User: The target is a bacterial DUF721 domain-containing protein.
Target sequence: MKRKKFSIKPSQIPDIKTVLNETLKGSSLRLLLNKGVIINLFNEIINSLNPIFNSTVKVEDLNLKTKIIVVNVKNSTVKNEIFMYRSYIMNMINEKAGKKVINKIIFK
Starting minibinder: SELEYYINLILKIVSQEFDKYLARAKRLGVSPKEIEKRKKEIPIALKELRKFLEKQFKVESNQ

Backbone model:
């Protein structure tokens, strides 16, 4: 009795949606997604404090291992003002994230 | 913006994985017709992913 081997049929490869979902579960993409969420939280919080902060204050870097966020502020008056809120901002980020994700803000 | 940078980087990584997927399908003997079908679906999936990320990160489009 002979058995025939056939080429791989289209149904034997994952569809595009499956490939996308599995790719998004990868550790490197999850890191980028997590950074984006935290940066968005930071931007929302500073907007609620003073909408002018959004145009002057920019997140420069976020390290999720050290839990340090680096923020650039090119206006010294805004820098002094937002510095007074540093503990509040960190507490609000961590509260909204549901865990401690930030323990230090560096203002440059 | 920093959020736009992360969106673009995520899309680049996903696009590279789609390229690997298509290359693997060719090596496994998937028909050229099915390969072409997948190639047409990929830009649509990337566009949908960008819209999803823009919503999640609350980044407004300039267009």
């Amino acid at each position: 009795m002979k058995r025939k081997k056939f080429s791989i049929k289209p149904s034997q490869i994952p569809d595009i949606k499956t490939v996308l979902n599995e790719t998004l579960k990868g550790s490197s993409l999850r890191l980028l997604l997590n950074k984006g969420v935290i940066i968005n939280l930071f931007n929302e919080i500073i907007n609620s404090l003073n909408p002018i902060f959004n145009s002057t204050v920019k997140v420069e870097d976020l390290n999720l291992k050290t839990k340090i966020i680096v923020v650039n502020v090119k206006n010294s008056t805004v820098k002094n003002e937002i510095f007074m809120y540093r503990s509040y901002i960190m507490n609000m980020i961590n509260e909204k994230a549901g865990k401690k994700v930030i323990n230090k803000i560096i203002f440059k | 913006s920093e959020l736009e940078y992360y969106i673009n980087l995520i899309l680049k990584i996903v696009s590279q994985e789609f390229d690997k997927y298509l290359a693997r399908a060719k090596r496994l003997g998937v028909s050229p017709k099915e390969i072409e079908k997948r190639k047409k679906e990929i830009p649509i999936a990337l566009k949908e992913l960008r819209k999803f990320l823009e919503k999640q990160f609350k980044v407004e489009s300039n267009q």

Expert: All structures and binding outcomes here are predictions, with no affinity measurements behind them.

User: What happens on changing the binder's leucine 53 to phenylalanine?

Expert: It ranks worse, so the starting design remains the current lead. In the second helix, Leu53 only grazes target Leu33. The ring sits more firmly there, but binder Leu28 and Leu49 lose target Ile8 and Leu24, suggesting that the bulk disturbs the wider fit.

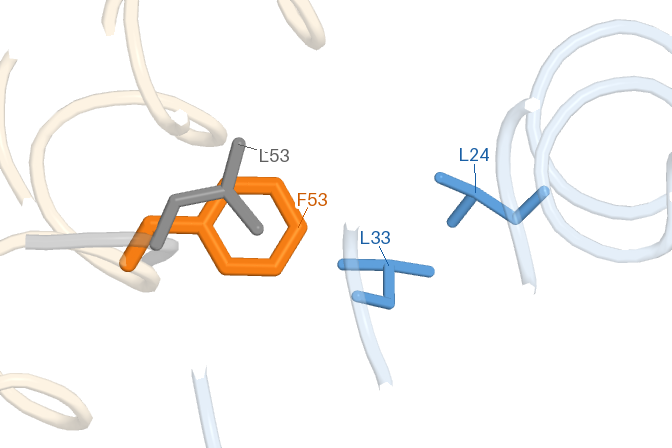
Leucine 53 to phenylalanine with target Leu24 and Leu33, the old side chain gray, the new one orange and target residues blue. The close-ups each come from a single predicted structure, whose polar contacts are dashed; the text follows the consensus of the predictions, so the two can differ.

User: What about isoleucine 42 to leucine?

Expert: Predicted binding is far weaker, and the mutation is dropped. Ile42, in the second helix, rests against target Ile16, whereas the leucine variant cannot be placed reliably. Both are hydrophobic, so shape may matter, though the contacts cannot show how.

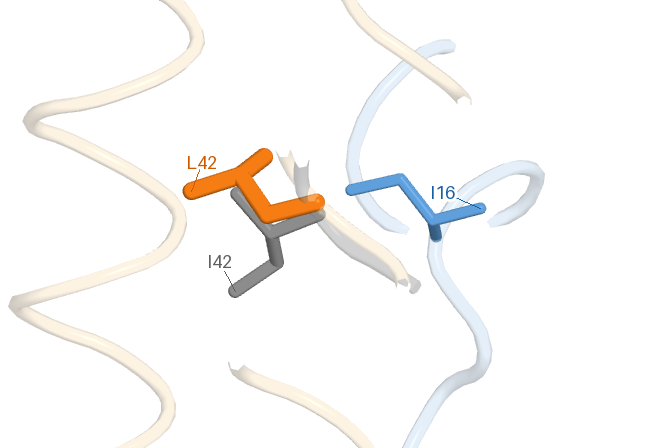
Isoleucine 42 to leucine, with target Ile16.

User: And leucine 9 to glutamine?

Expert: The ranking hardly moves, so Leu9 stays. This first-helix leucine lies against target Leu32, which the polar glutamine only brushes. That contact seems to contribute little.

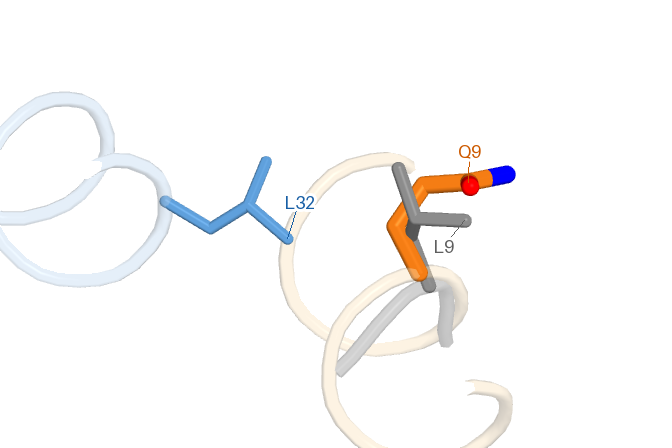
Leucine 9 to glutamine, with target Leu32.

User: How does lysine 58 to glycine fare?

Expert: It is predicted to bind more tightly and becomes the current lead. Lys58, just past the second helix, contacts target Asn40 and forms a salt bridge with target Glu44. Glycine retains only a faint touch on Asn40, so the contacts don't explain the gain.

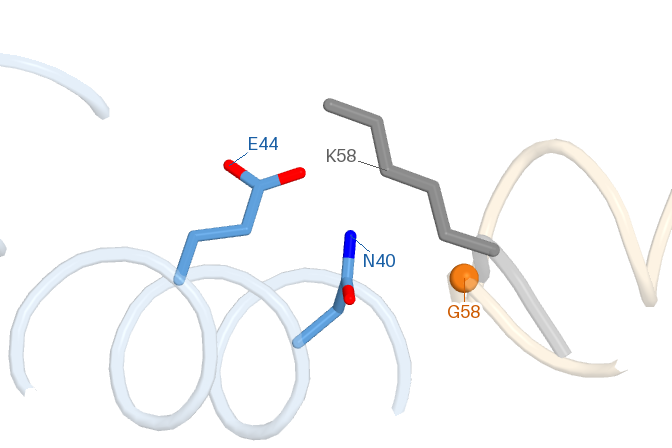
Lysine 58 to glycine, with target Asn40 and Glu44.

User: The next step pairs glutamate 2 to phenylalanine with glutamine 56 to serine. What follows?

Expert: Predicted binding is about the same, and neither is kept. At the start of the first helix, Glu2 skims target Ile39, Val59 and Glu60, while Phe2 settles against Ile39 and Glu60. In the second helix, Ser56 turns a slight contact with target Asn40 into a backbone hydrogen bond. Binder Tyr6 loses target Ile39, however, perhaps offsetting these gains.

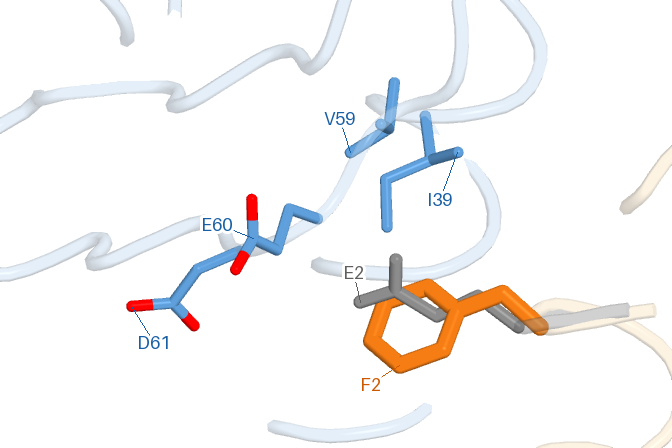
Glutamate 2 to phenylalanine, with target Ile39, Val59, Glu60 and Asp61.

User: And glutamate 2 to leucine?

Expert: This is predicted to boost binding and joins Gly58 in the current lead. Leucine nestles against target Ile39 and Val59, which glutamate only skims. An aliphatic side chain probably suits this hydrophobic patch better than a charge, even though binder Leu49 loses target Leu24.

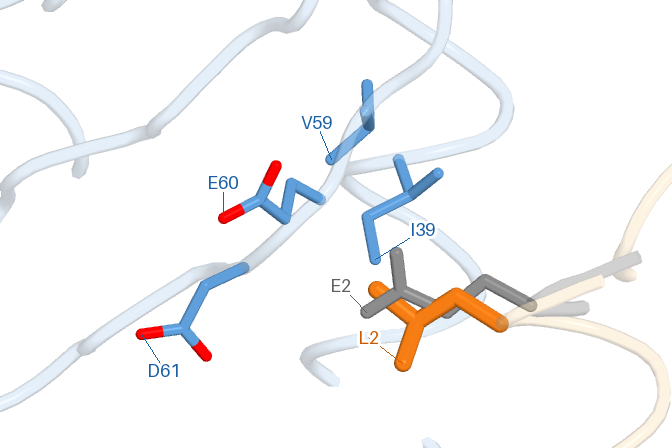
Glutamate 2 to leucine, with target Ile39, Val59, Glu60 and Asp61.

User: What does glutamate 34 to glutamine do?

Expert: It ranks about level and is not adopted. Glu34, in the second helix, leans on target Pro10, while glutamine finds no lasting partner. Neither that contact nor the charge appears essential.

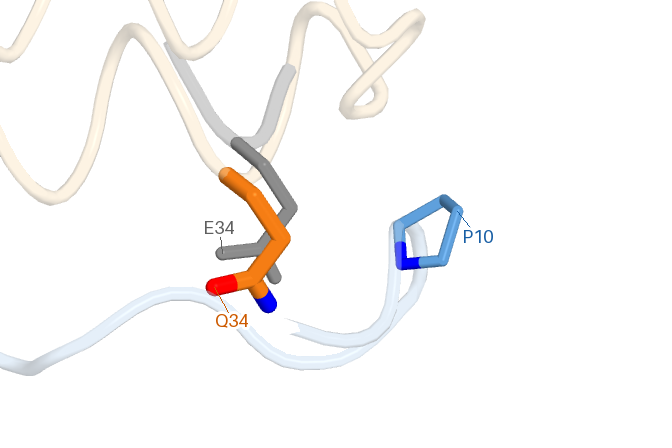
Glutamate 34 to glutamine, with target Pro10.

User: How about phenylalanine 18 to methionine?

Expert: Predicted binding is essentially unchanged, so Phe18 stays. Both side chains reach from the first helix to target Ile16, Val19 and Leu20, suggesting that hydrophobic bulk matters more than aromaticity. Elsewhere, binder Leu49 gains target Leu20, and binder Glu41 loses target Ile16.

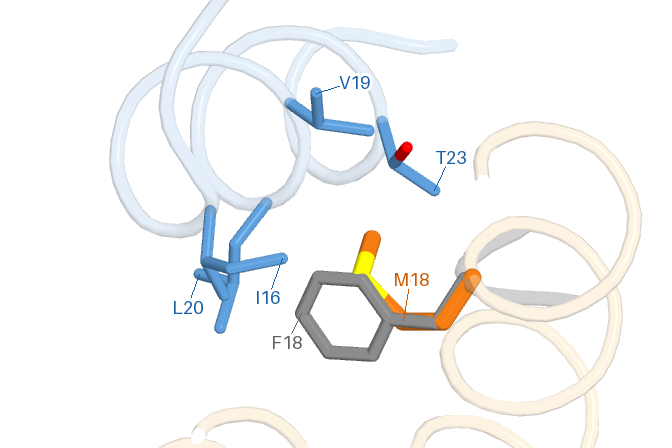
Phenylalanine 18 to methionine, with target Ile16, Val19, Leu20 and Thr23.

User: And arginine 38 to lysine?

Expert: The two rank alike, and arginine is retained. From the second helix, Arg38 touches target Ile13 and Ile16. Lysine keeps the positive charge but reaches only Ile16, apparently at little cost.

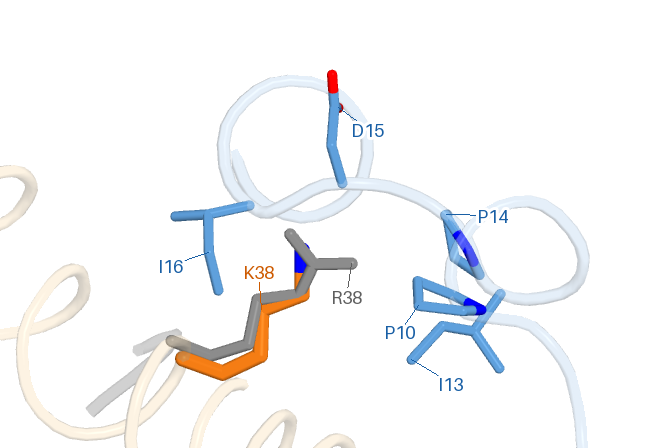
Arginine 38 to lysine, with target Pro10, Ile13, Pro14, Asp15 and Ile16.

User: What comes of leucine 2 to histidine?

Expert: The variant is predicted to bind more weakly, so Leu2 stays. Histidine trades leucine's close fit against target Ile39 and Val59 for glancing contacts with them and Glu60. Like glutamate, it is probably too polar for this patch.

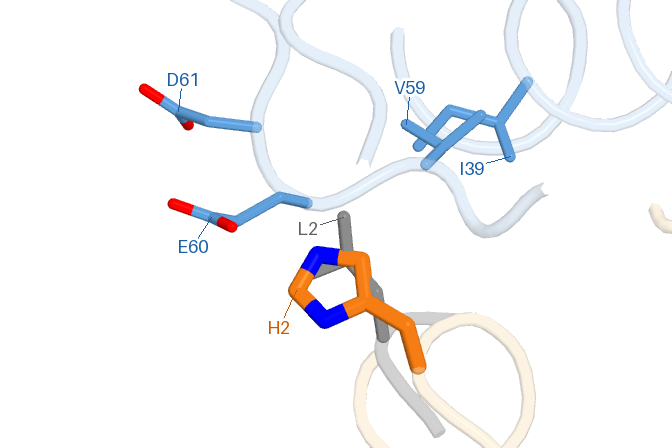
Leucine 2 to histidine, with target Ile39, Val59, Glu60 and Asp61.

User: What about valine 14 to glutamate?

Expert: It ranks worse and is set aside. Val14, midway along the first helix, meets target Leu20. Glutamate instead lies against target Leu24 and Leu29, hydrogen bonding to Thr23 and the Leu24 backbone. Binder Leu49 regains target Leu24, while binder Glu41 loses target Ile16. The new bonds probably cannot repay the cost of putting a charge among leucines.

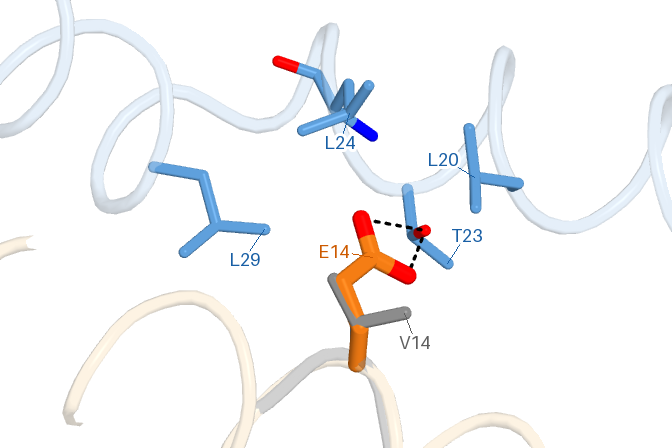
Valine 14 to glutamate, with target Leu20, Thr23, Leu24 and Leu29.

User: Suppose one step combines leucine 3 to valine and phenylalanine 57 to alanine?

Expert: Predicted binding is much weaker, and both are discarded. In the first helix, Leu3 covers target Gly36 and Ile39, but valine scarcely reaches Gly36. Ending the second helix, Phe57 covers target Leu33 and Gly36. Alanine gives that up and makes a backbone hydrogen bond to target Asn40, while binder Gln56 loses such a bond. Lost hydrophobic coverage is a likely cause, though neither mutation can be singled out.

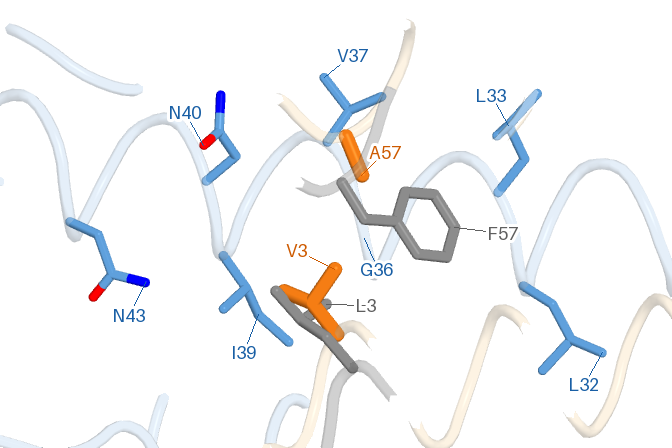
Leucine 3 to valine and phenylalanine 57 to alanine, with target Leu32, Leu33, Gly36, Val37, Ile39, Asn40 and Asn43.

User: And leucine 3 to tryptophan with isoleucine 13 to tryptophan?

Expert: The pair ranks far worse and is not kept. In the current lead's first helix, Leu3 meets target Gly36 and Ile39, and Ile13 meets target Leu29. With the tryptophans, no dependable bound arrangement emerges. Either ring, or both, may be too large.

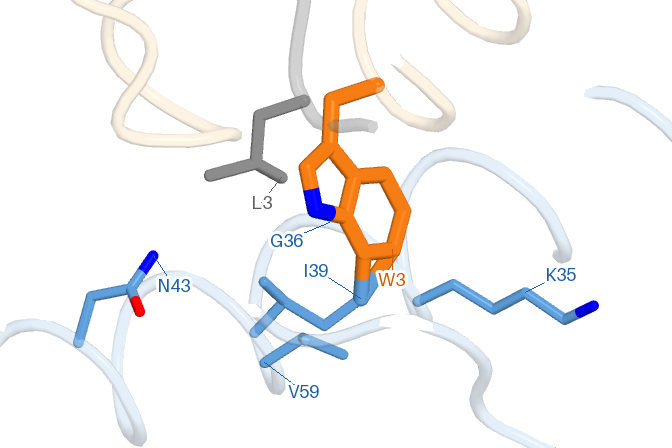
Leucine 3 to tryptophan, with target Lys35, Gly36, Ile39, Asn43 and Val59.

User: How about glutamate 17 to aspartate plus isoleucine 42 to threonine?

Expert: Together they are predicted to diminish binding, so the current lead stands. Asp17, in the first helix, keeps glutamate's contact with target Thr23 and adds a hydrogen bond to it. The smaller, polar Thr42 largely loses isoleucine's hold on target Ile16. That loss is a plausible cause, but this step doesn't isolate it.

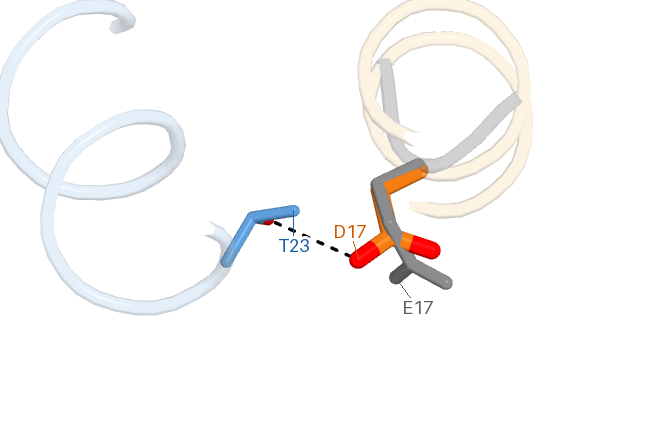
Glutamate 17 to aspartate, with target Thr23.

User: What does alanine 45 to serine do?

Expert: It makes little predicted difference, and alanine stays. Ala45, in the second helix, grazes target Ile16, while serine grazes Ile16 and Leu20. Such light contact seems to tolerate a hydroxyl.

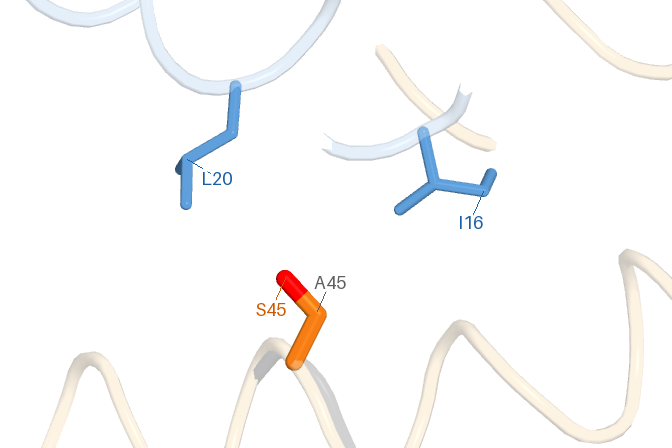
Alanine 45 to serine, with target Ile16 and Leu20.

User: And glutamate 17 to serine?

Expert: It ranks about the same and is not carried forward. Serine preserves the contact with target Thr23 and adds a hydrogen bond to it. That bond may gain little over bonding to water.

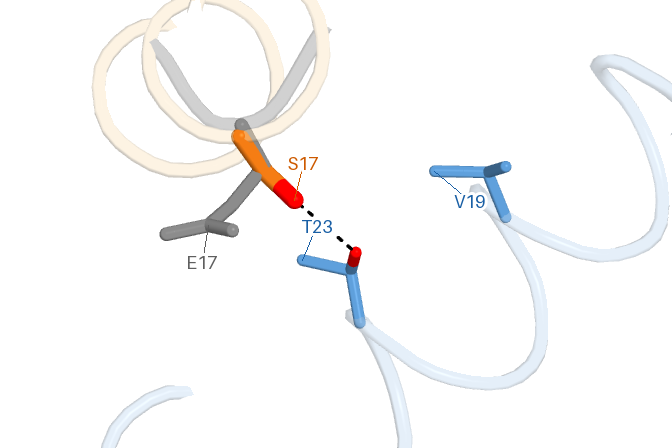
Glutamate 17 to serine, with target Val19 and Thr23.

User: What about isoleucine 10 to leucine with valine 30 to alanine?

Expert: Predicted binding is weaker, so both are left out. Leu10, in the first helix, meets target Leu29, Leu32 and Leu33, just as isoleucine does. In the loop between the helices, Ala30 still touches target Ile13, as valine does. The unchanged partners explain neither the decline nor which mutation causes it.

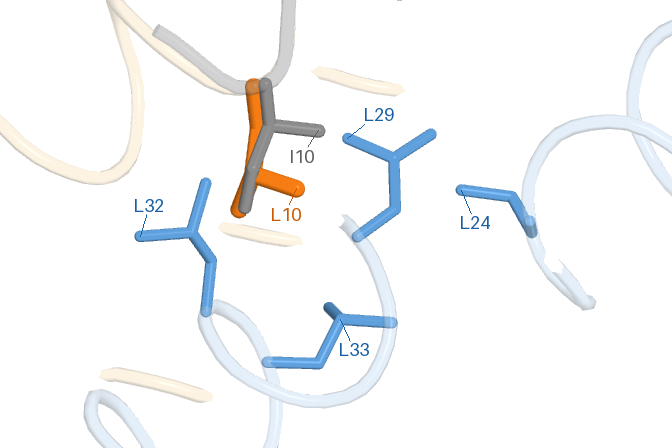
Isoleucine 10 to leucine, with target Leu24, Leu29, Leu32 and Leu33.

User: And alanine 25 to isoleucine with valine 30 to leucine?

Expert: This design is predicted to bind more tightly and becomes the current lead. Late in the first helix, Ile25 presses against target Ile13, which alanine only brushes. Leu30 keeps valine's contact with target Ile13 and extends to Ile8 and Pro10. The larger side chains likely cover this hydrophobic loop better, though their separate contributions are unknown.

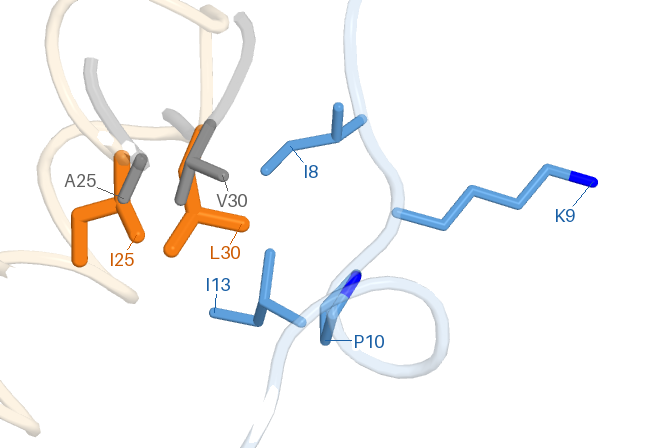
Alanine 25 to isoleucine and valine 30 to leucine, with target Ile8, Lys9, Pro10 and Ile13.

User: Which design is best overall?

Expert: The one carrying Leu2, Ile25, Leu30 and Gly58. It ranks far better than the start, and its interface is predicted with confidence.
Final sequence: SLLEYYINLILKIVSQEFDKYLARIKRLGLSPKEIEKRKKEIPIALKELRKFLEKQFGVESNQ

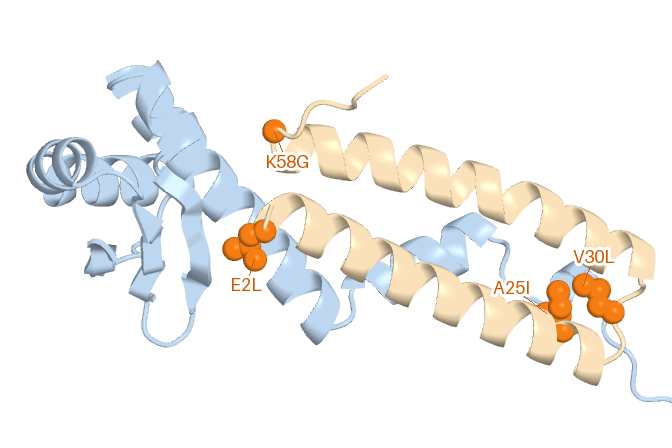
The final complex, with the target pale blue, the binder pale orange and side chains differing from the start as orange spheres.

User: What does this target want from a binder?

Expert: The predictions favor a long hydrophobic face with well-fitted side chains. At one end, binder Leu2 suits target Ile39 and Val59, while binder Leu3, Tyr6, Ile10, Ile13 and Phe57 cover the target stretch from Leu29 to Ile39. Centrally, binder Val14, Ile42 and phenylalanine or methionine at 18 cover target Ile16, Val19 and Leu20, and binder Tyr21 hydrogen bonds to the backbone of target Pro14. At the other end, binder Ile25 and Leu30 together suit the target loop around Ile8, Pro10 and Ile13.

Binder positions 9, 17, 34, 38 and 45 tolerate at least one polar replacement, and glycine is favored over lysine at 58. The predictions argue against polar residues at 2 or 14, leucine at 42, phenylalanine at 53, shrinking 3 and 57 together, and paired tryptophans at 3 and 13. Extra hydrogen bonds alone bring no predicted gain in these steps.